Biochemist: The target is Archease from a Candidatus Woesearchaeota archaeon: MRKTMKSKASEKPSTKKQKLNKDSKPYEYLQHTADCKFKAYGKTIEEMFSNAALAMFNIIVDTTTISPLVIKEINVCGDDEYQLLYNFLEQLLFLIDTESFLLHSIIELTIEGKVLHAKVYGDCKIENYETHGDIKAVTYNEMEVTDEYVQVVMDL

The starting minibinder is: SKAELREEYPRLPRAYRRVVKALLKVRSRLSESDRAEFEEIKAEGYEMFQNQPNTKDELREAIAFLRRAIAILEKILAAV

Co-folded model of the target and the binder:
Amino acid sequence: MRKTMKSKASEKPSTKKQKLNKDSKPYEYLQHTADCKFKAYGKTIEEMFSNAALAMFNIIVDTTTISPLVIKEINVCGDDEYQLLYNFLEQLLFLIDTESFLLHSIIELTIEGKVLHAKVYGDCKIENYETHGDIKAVTYNEMEVTDEYVQVVMDL
Amino acid sequence: SKAELREEYPRLPRAYRRVVKALLKVRSRLSESDRAEFEEIKAEGYEMFQNQPNTKDELREAIAFLRRAIAILEKILAAV
Repeated sequence: MRKTMKSKASEKPSTKKQKLNKDSKPYEYLQHTADCKFKAYGKTIEEMFSNAALAMFNIIVDTTTISPLVIKEINVCGDDEYQLLYNFLEQLLFLIDTESFLLHSIIELTIEGKVLHAKVYGDCKIENYETHGDIKAVTYNEMEVTDEYVQVVMDL
Repeated sequence: SKAELREEYPRLPRAYRRVVKALLKVRSRLSESDRAEFEEIKAEGYEMFQNQPNTKDELREAIAFLRRAIAILEKILAAV
């Protein structure tokens, strides 16, 4: 029988004070909220951008539960595909926070040169839905735009 | 310059989003006049930002609106 015991995970010693009231501590280390990173796939840049919008909203809510009651039109410009993706997703965050909008689906999305036009279905009654997240901002950090996917990091 | 305006612009929309979101949560506690002013500003913002501002003139106009709107809305929020 082969011996495998040369490596053991190092663990912090257990303490006798495991049930201390947190109000009695001089300080406490808290888990930092991690950013969210996703890849969105597609056969075209338009499909990848559409799926990025769905991925972003699914951080906040299950988009399949959203009633498709309103149409929003989105128009953004960008100097390159990275800025175009950033501006598109930031415009959607603007609609969430100022119009209480939640996305159901993308009706159409076209990119012509430096301009993106989209029409999207959703609902402007965020209070009617169970949400499970919030997003502070889209970032350029680790952003990728490839022939097969886009990658975005959100600041939560 | 246009480059300077583009760098400044993201901070203002984030601040505007935050104060509007906060006011939406306490909308029922606003006075009639504050609620009317809040709704008017929201409507102006909706019309202005149907398209993201891109030209230098559009960025200047958007920044001017956002500064005025944030100041008014923060005052309304503080009164709640």

Structural biologist: Every structure and binding outcome here is a computed prediction, with no experiment behind it.

Biochemist: What would you expect P10N to do to binding, if anything?

Structural biologist: Probably strengthen it greatly, so it carries forward. P10, in the binder's first helix, has no steady contact, and N10 only grazes target Y86. Binder K2 gains a salt bridge to target D79, while binder R14 trades its bonds to target Y86 and E90 for packing on K136 and a salt bridge to D155. Proline lacks the backbone NH that a helix uses for hydrogen bonding, so removing it may help this one settle.

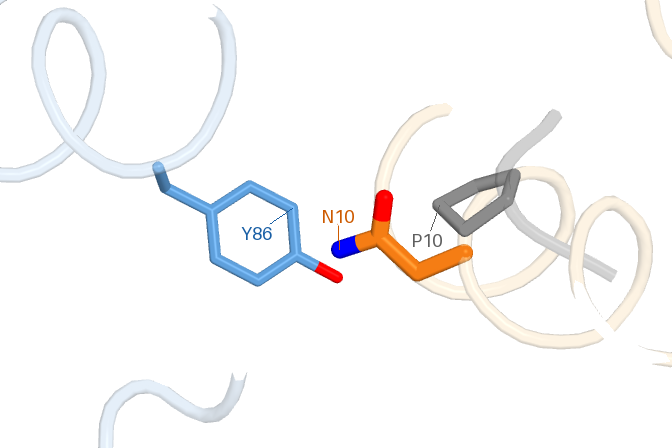
P10N beside target Y86, with the old side chain gray, the new one orange and target residues blue. Only one of the repeated predictions is pictured each time, with dashes for its possible hydrogen bonds; the text goes by what most predictions agree on, which may be fewer bonds.

Biochemist: Is the K42R variant a stronger binder than the best design so far?

Structural biologist: No, it is predicted to be about equivalent, so K42 stays. From the second helix, both side chains hydrogen-bond to the backbone of target T98 and form a salt bridge with E99. Binder R6 loses a hydrogen bond to target Q83, but locally either long, positive residue seems to serve.

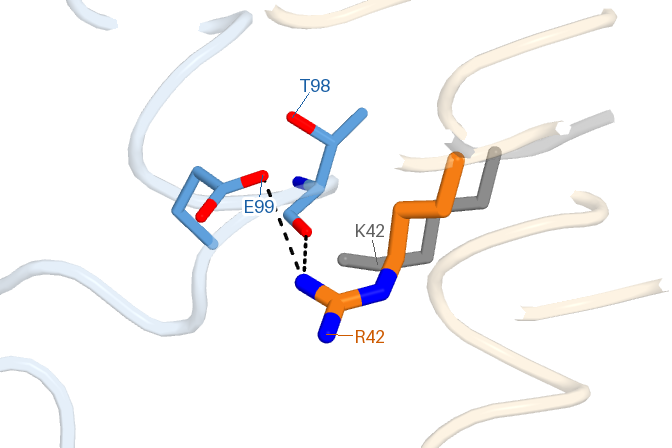
K42R with target T98 and E99.

Biochemist: Would N54S disrupt binding?

Structural biologist: No, predicted binding looks undisturbed, though without a gain it isn't kept. N54, in the binder's loop, packs against target C77, which the smaller serine hardly reaches. That contact apparently contributes little.

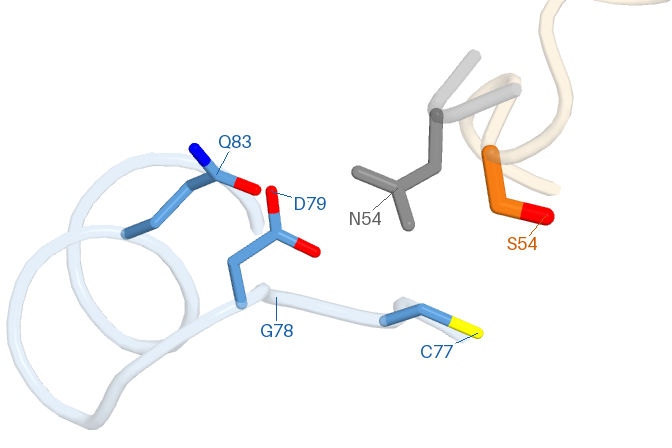
N54S near target C77, G78, D79 and Q83.

Biochemist: What do you expect from R17F/L24V?

Structural biologist: Probably much weaker binding, with no reliable placement on the target. Both positions are in the first helix. Binder R17 forms salt bridges with target E90 and D97, packs against L93, F94 and D97, and hydrogen-bonds to the K136 backbone. Phenylalanine can supply none of those polar bonds. Binder L24 rests on target T98, which valine may be too short to reach. This pair doesn't separate the two effects.

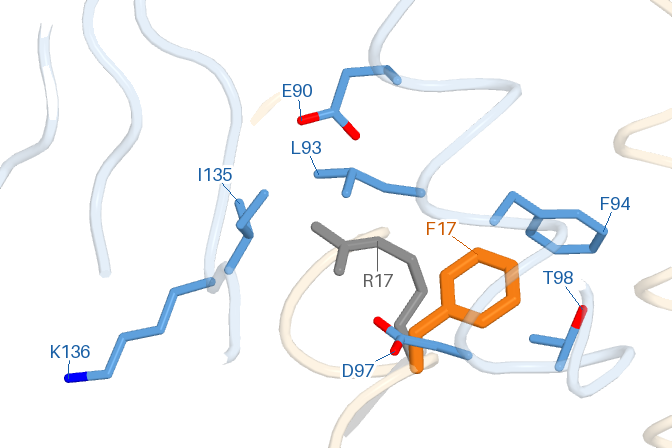
R17F, with the variant laid onto the earlier pose, among target E90, L93, F94, D97 and K136.

Biochemist: Does K2Y/R17N bind more strongly than the best design so far?

Structural biologist: No, it is predicted to be far weaker, with no dependable binding arrangement. Tyrosine lacks the charge that pairs binder K2 with target D79, and asparagine is too short and neutral to bridge target E90 and D97 as R17 does. Either loss could contribute.

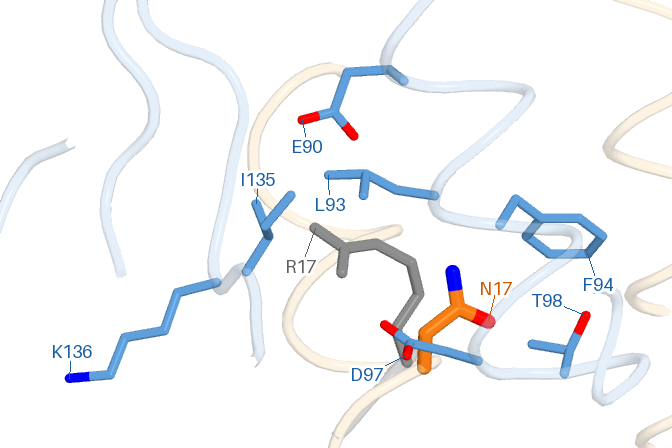
R17N, with the variant laid onto the earlier pose, near target E90, F94, D97 and K136.

Biochemist: Would K2A/V20P disrupt binding?

Structural biologist: Yes, severely in the prediction, which finds no convincing complex. Alanine cannot keep binder K2's salt bridge to target D79. Binder V20 packs against target T98, and a proline there could distort the first helix close to R17. That is plausible, but neither change is isolated.

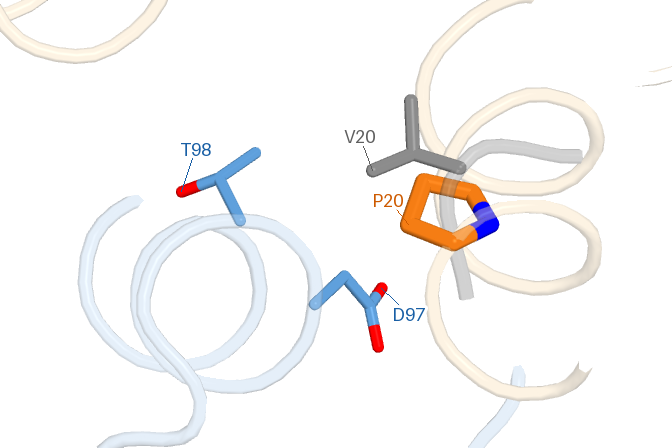
V20P beside target D97 and T98.

Biochemist: What should Y46H do to binding strength?

Structural biologist: Probably nothing, so Y46 stays. This second-helix tyrosine packs against target E99. Histidine hydrogen-bonds to it instead, while binder K42 loses its salt bridge to the same glutamate. The gain and losses may roughly cancel.

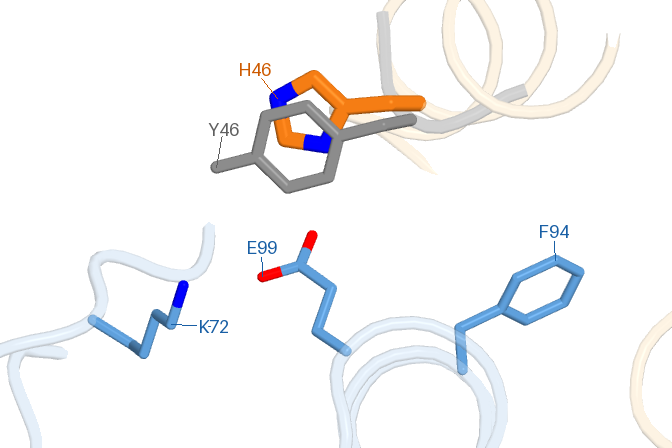
Y46H with target K72, F94 and E99.

Biochemist: Is R17N alone stronger than the best design so far?

Structural biologist: No, it is computed to be far weaker, with no trustworthy placement. So this change is enough to cause a drop like that of K2Y/R17N. Arginine appears to suit the site twice over: its long stem lies against target L93 and F94, while its charged tip reaches E90, D97 and the K136 backbone.

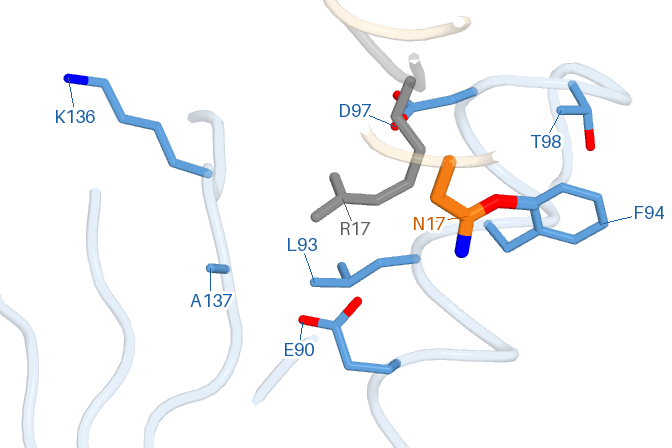
R17N among target E90, L93, F94, D97 and K136.

Biochemist: Would Q50K/Q52F disrupt binding?

Structural biologist: Yes, the predicted loss is large. Both sit in the binder's loop. Position 50 only brushes target N75 and Q91, before and after. F52 keeps Q52's packing on target V76 and N87 and makes a backbone hydrogen bond with N75, but loses the bond to Q91. Binder Y16 and N51 gain contacts, while K2 and R6 lose their bonds to target D79 and Q83, and binder K21 stops packing on target D97. The ring may shift how the binder sits, though the added lysine could also be responsible.

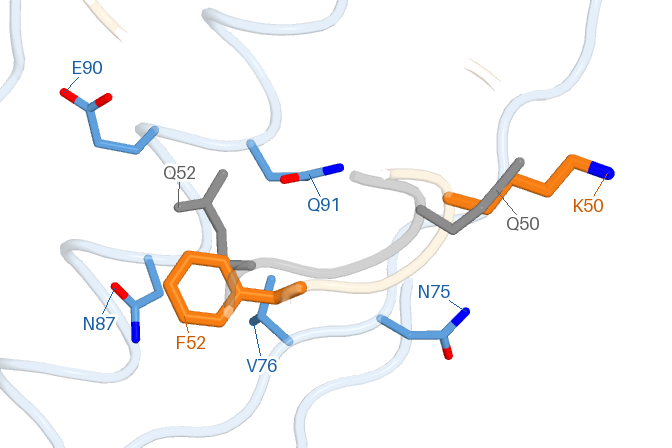
Q50K/Q52F with target N75, V76, N87, E90 and Q91.

Biochemist: And what would you expect of G45L?

Structural biologist: Probably a severe weakening, with no credible complex. G45, in the binder's second helix, lies just within reach of target F94. Glycine may be what leaves room for that ring, in which case leucine would crowd it.

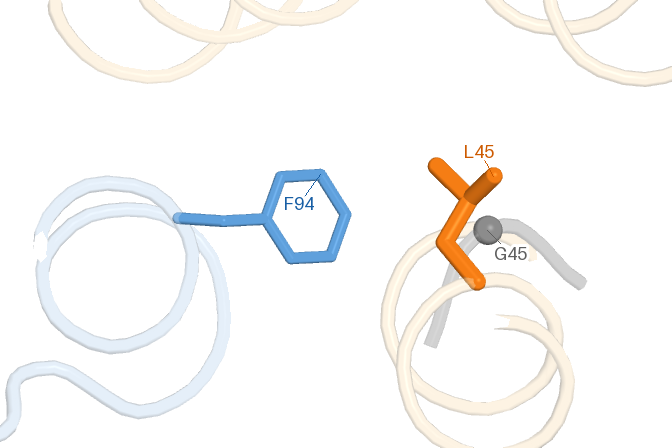
G45L next to target F94.

Biochemist: Is P13F/N54F a stronger binder than the best design so far?

Structural biologist: Yes, it is predicted to be stronger, and both changes carry forward. In the first helix, P13 scarcely meets target E90, whereas F13 packs on E90 and F94. In the loop, F54 extends the contact with target C77 across G78 and D79. Binder R14 moves from target K136 and D155 to A137, and binder R6 loses its hydrogen bond to target Q83. Both rings cover more surface and another helical proline is gone, but I can't divide the credit.

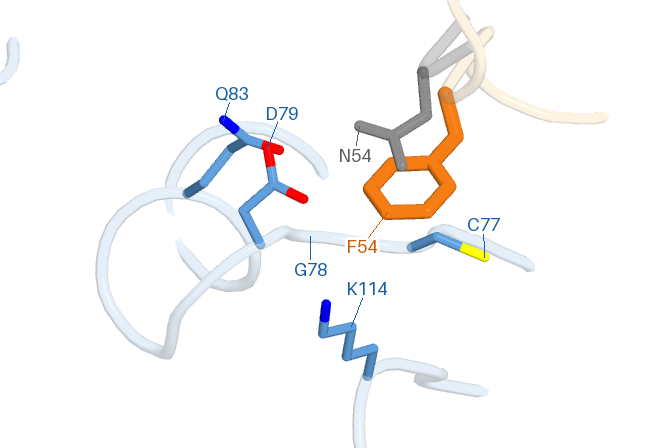
N54F with target C77, G78, D79, Q83 and K114.

Biochemist: Would K42Y disrupt binding?

Structural biologist: Yes, predicted binding falls sharply. Tyrosine keeps the hydrogen bond to target T98's backbone and packs on that residue, but loses the salt bridge to E99. Binder Y46 and Q50 gain hydrogen bonds, yet F13, Y16 and R17 each lose some packing. The same salt bridge disappears harmlessly with Y46H, so I suspect the ring unsettles the broader fit in a way flexible lysine and arginine don't.

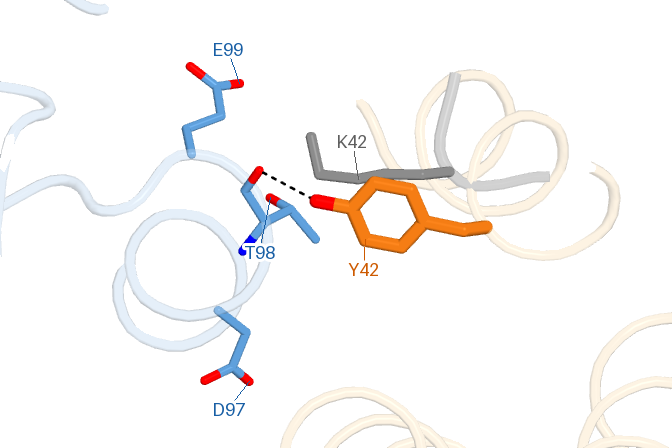
K42Y beside target D97, T98 and E99.

Biochemist: What would Y16F do to binding, if anything?

Structural biologist: Probably weaken it greatly, leaving no reliable placement. Y16, in the first helix, packs on target F94, and phenylalanine removes only its hydroxyl. That group has no evident bond to the target, so the contacts don't explain this result.

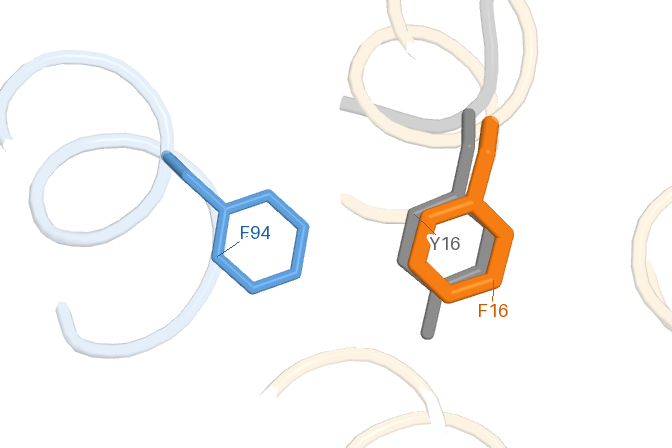
Y16F against target F94.

Biochemist: Does R6F bind more strongly than the best design so far?

Structural biologist: No, it is expected to be weaker. R6, early in the first helix, lightly touches target Q83 and N87, while F6 packs on Y86 and Y140. Binder N10 and Q52 also gain contacts, but F13 comes off target E90 and binder Y16 off target F94. The new packing may come at the expense of a more valuable fit in the middle of the helix.

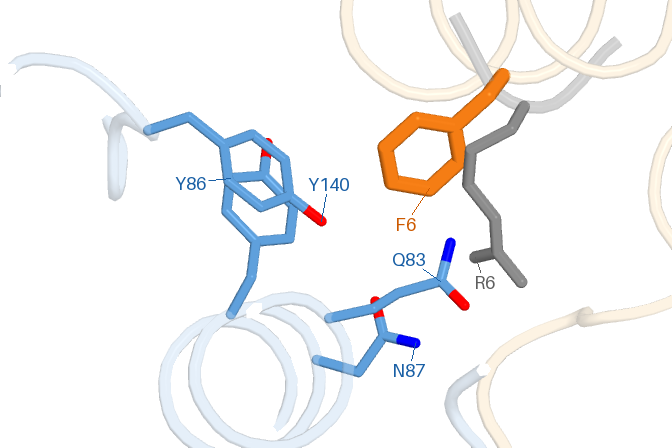
R6F with target Q83, Y86, N87 and Y140.

Biochemist: Would Q52T disrupt binding?

Structural biologist: No, it enhances predicted binding and carries forward. Here binder Q52 packs on target V76 and Q91 and hydrogen-bonds to Q91. Threonine packs on V76 and C77 and bonds to the C77 backbone instead. Binder R6 and K42 also gain packing on target Q83 and T98, respectively. A short side chain bearing both a methyl and a hydroxyl seems well suited to nestling against this target strand.

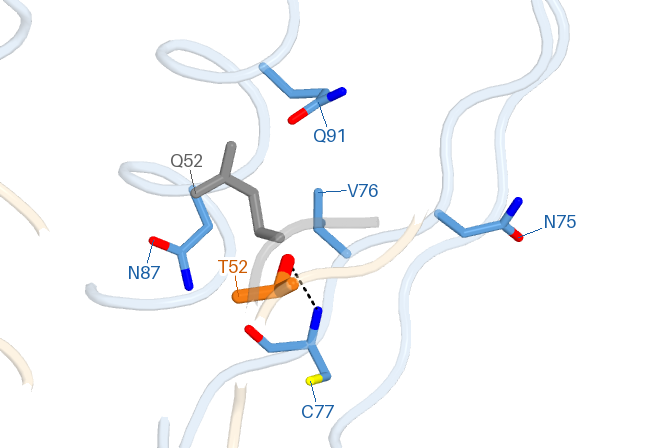
Q52T with target N75, V76, C77, N87 and Q91.

Biochemist: What do you expect R17Y/T52D to do?

Structural biologist: Probably weaken binding drastically, and the binder adopts a different pose. Y17 loses the whole arginine network and merely grazes target Y82, while D52 has no steady contact in place of threonine's hold on target V76 and C77. Losing R17 could be enough, judging from R17N, so the aspartate's own effect is unclear.

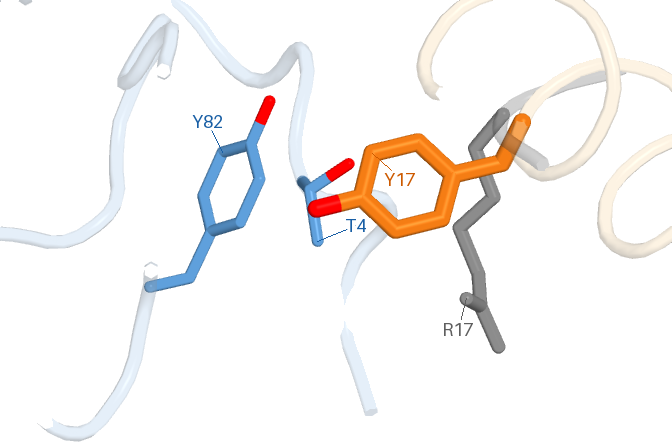
R17Y, with the old binder laid onto the new pose, showing target T4 and Y82.

Biochemist: Which design is best overall?

Structural biologist: The one carrying P10N/P13F/Q52T/N54F, with a confidently modelled interface and far better predicted binding than the start: SKAELREEYNRLFRAYRRVVKALLKVRSRLSESDRAEFEEIKAEGYEMFQNTPFTKDELREAIAFLRRAIAILEKILAAV

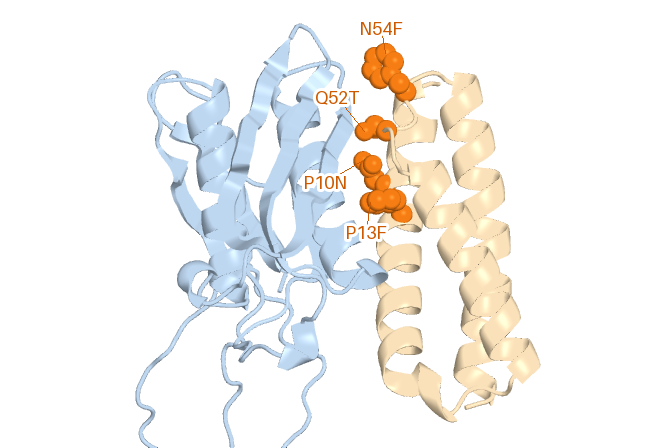
The whole final complex, with the target pale blue, the binder pale orange and side chains that differ from the start as orange spheres.

Biochemist: So what does this target want from a binder?

Structural biologist: The predictions favor positive side chains facing its acidic residues. Binder R17, between target E90 and D97, is the best-supported anchor, joined by binder R18 and K21 at target D97 and D134. Binder position 42 takes lysine or arginine near target T98 and E99. Around target F94, they favor the binder's aromatic F13, Y16 and F49, with glycine at 45, while binder V20 and L24 cover target T98. In the binder's loop, they favor threonine at 52 and phenylalanine at 54 along target V76 to D79, though F54 is only seen to help together with F13.

They also favor asparagine over proline at binder position 10, and proline is probably best kept out of that helix generally. They argue against replacing R17, removing Y16's hydroxyl, adding bulk at 45, or putting aromatic rings at 6 or 42, where new local contacts come with lost packing at the center of the interface.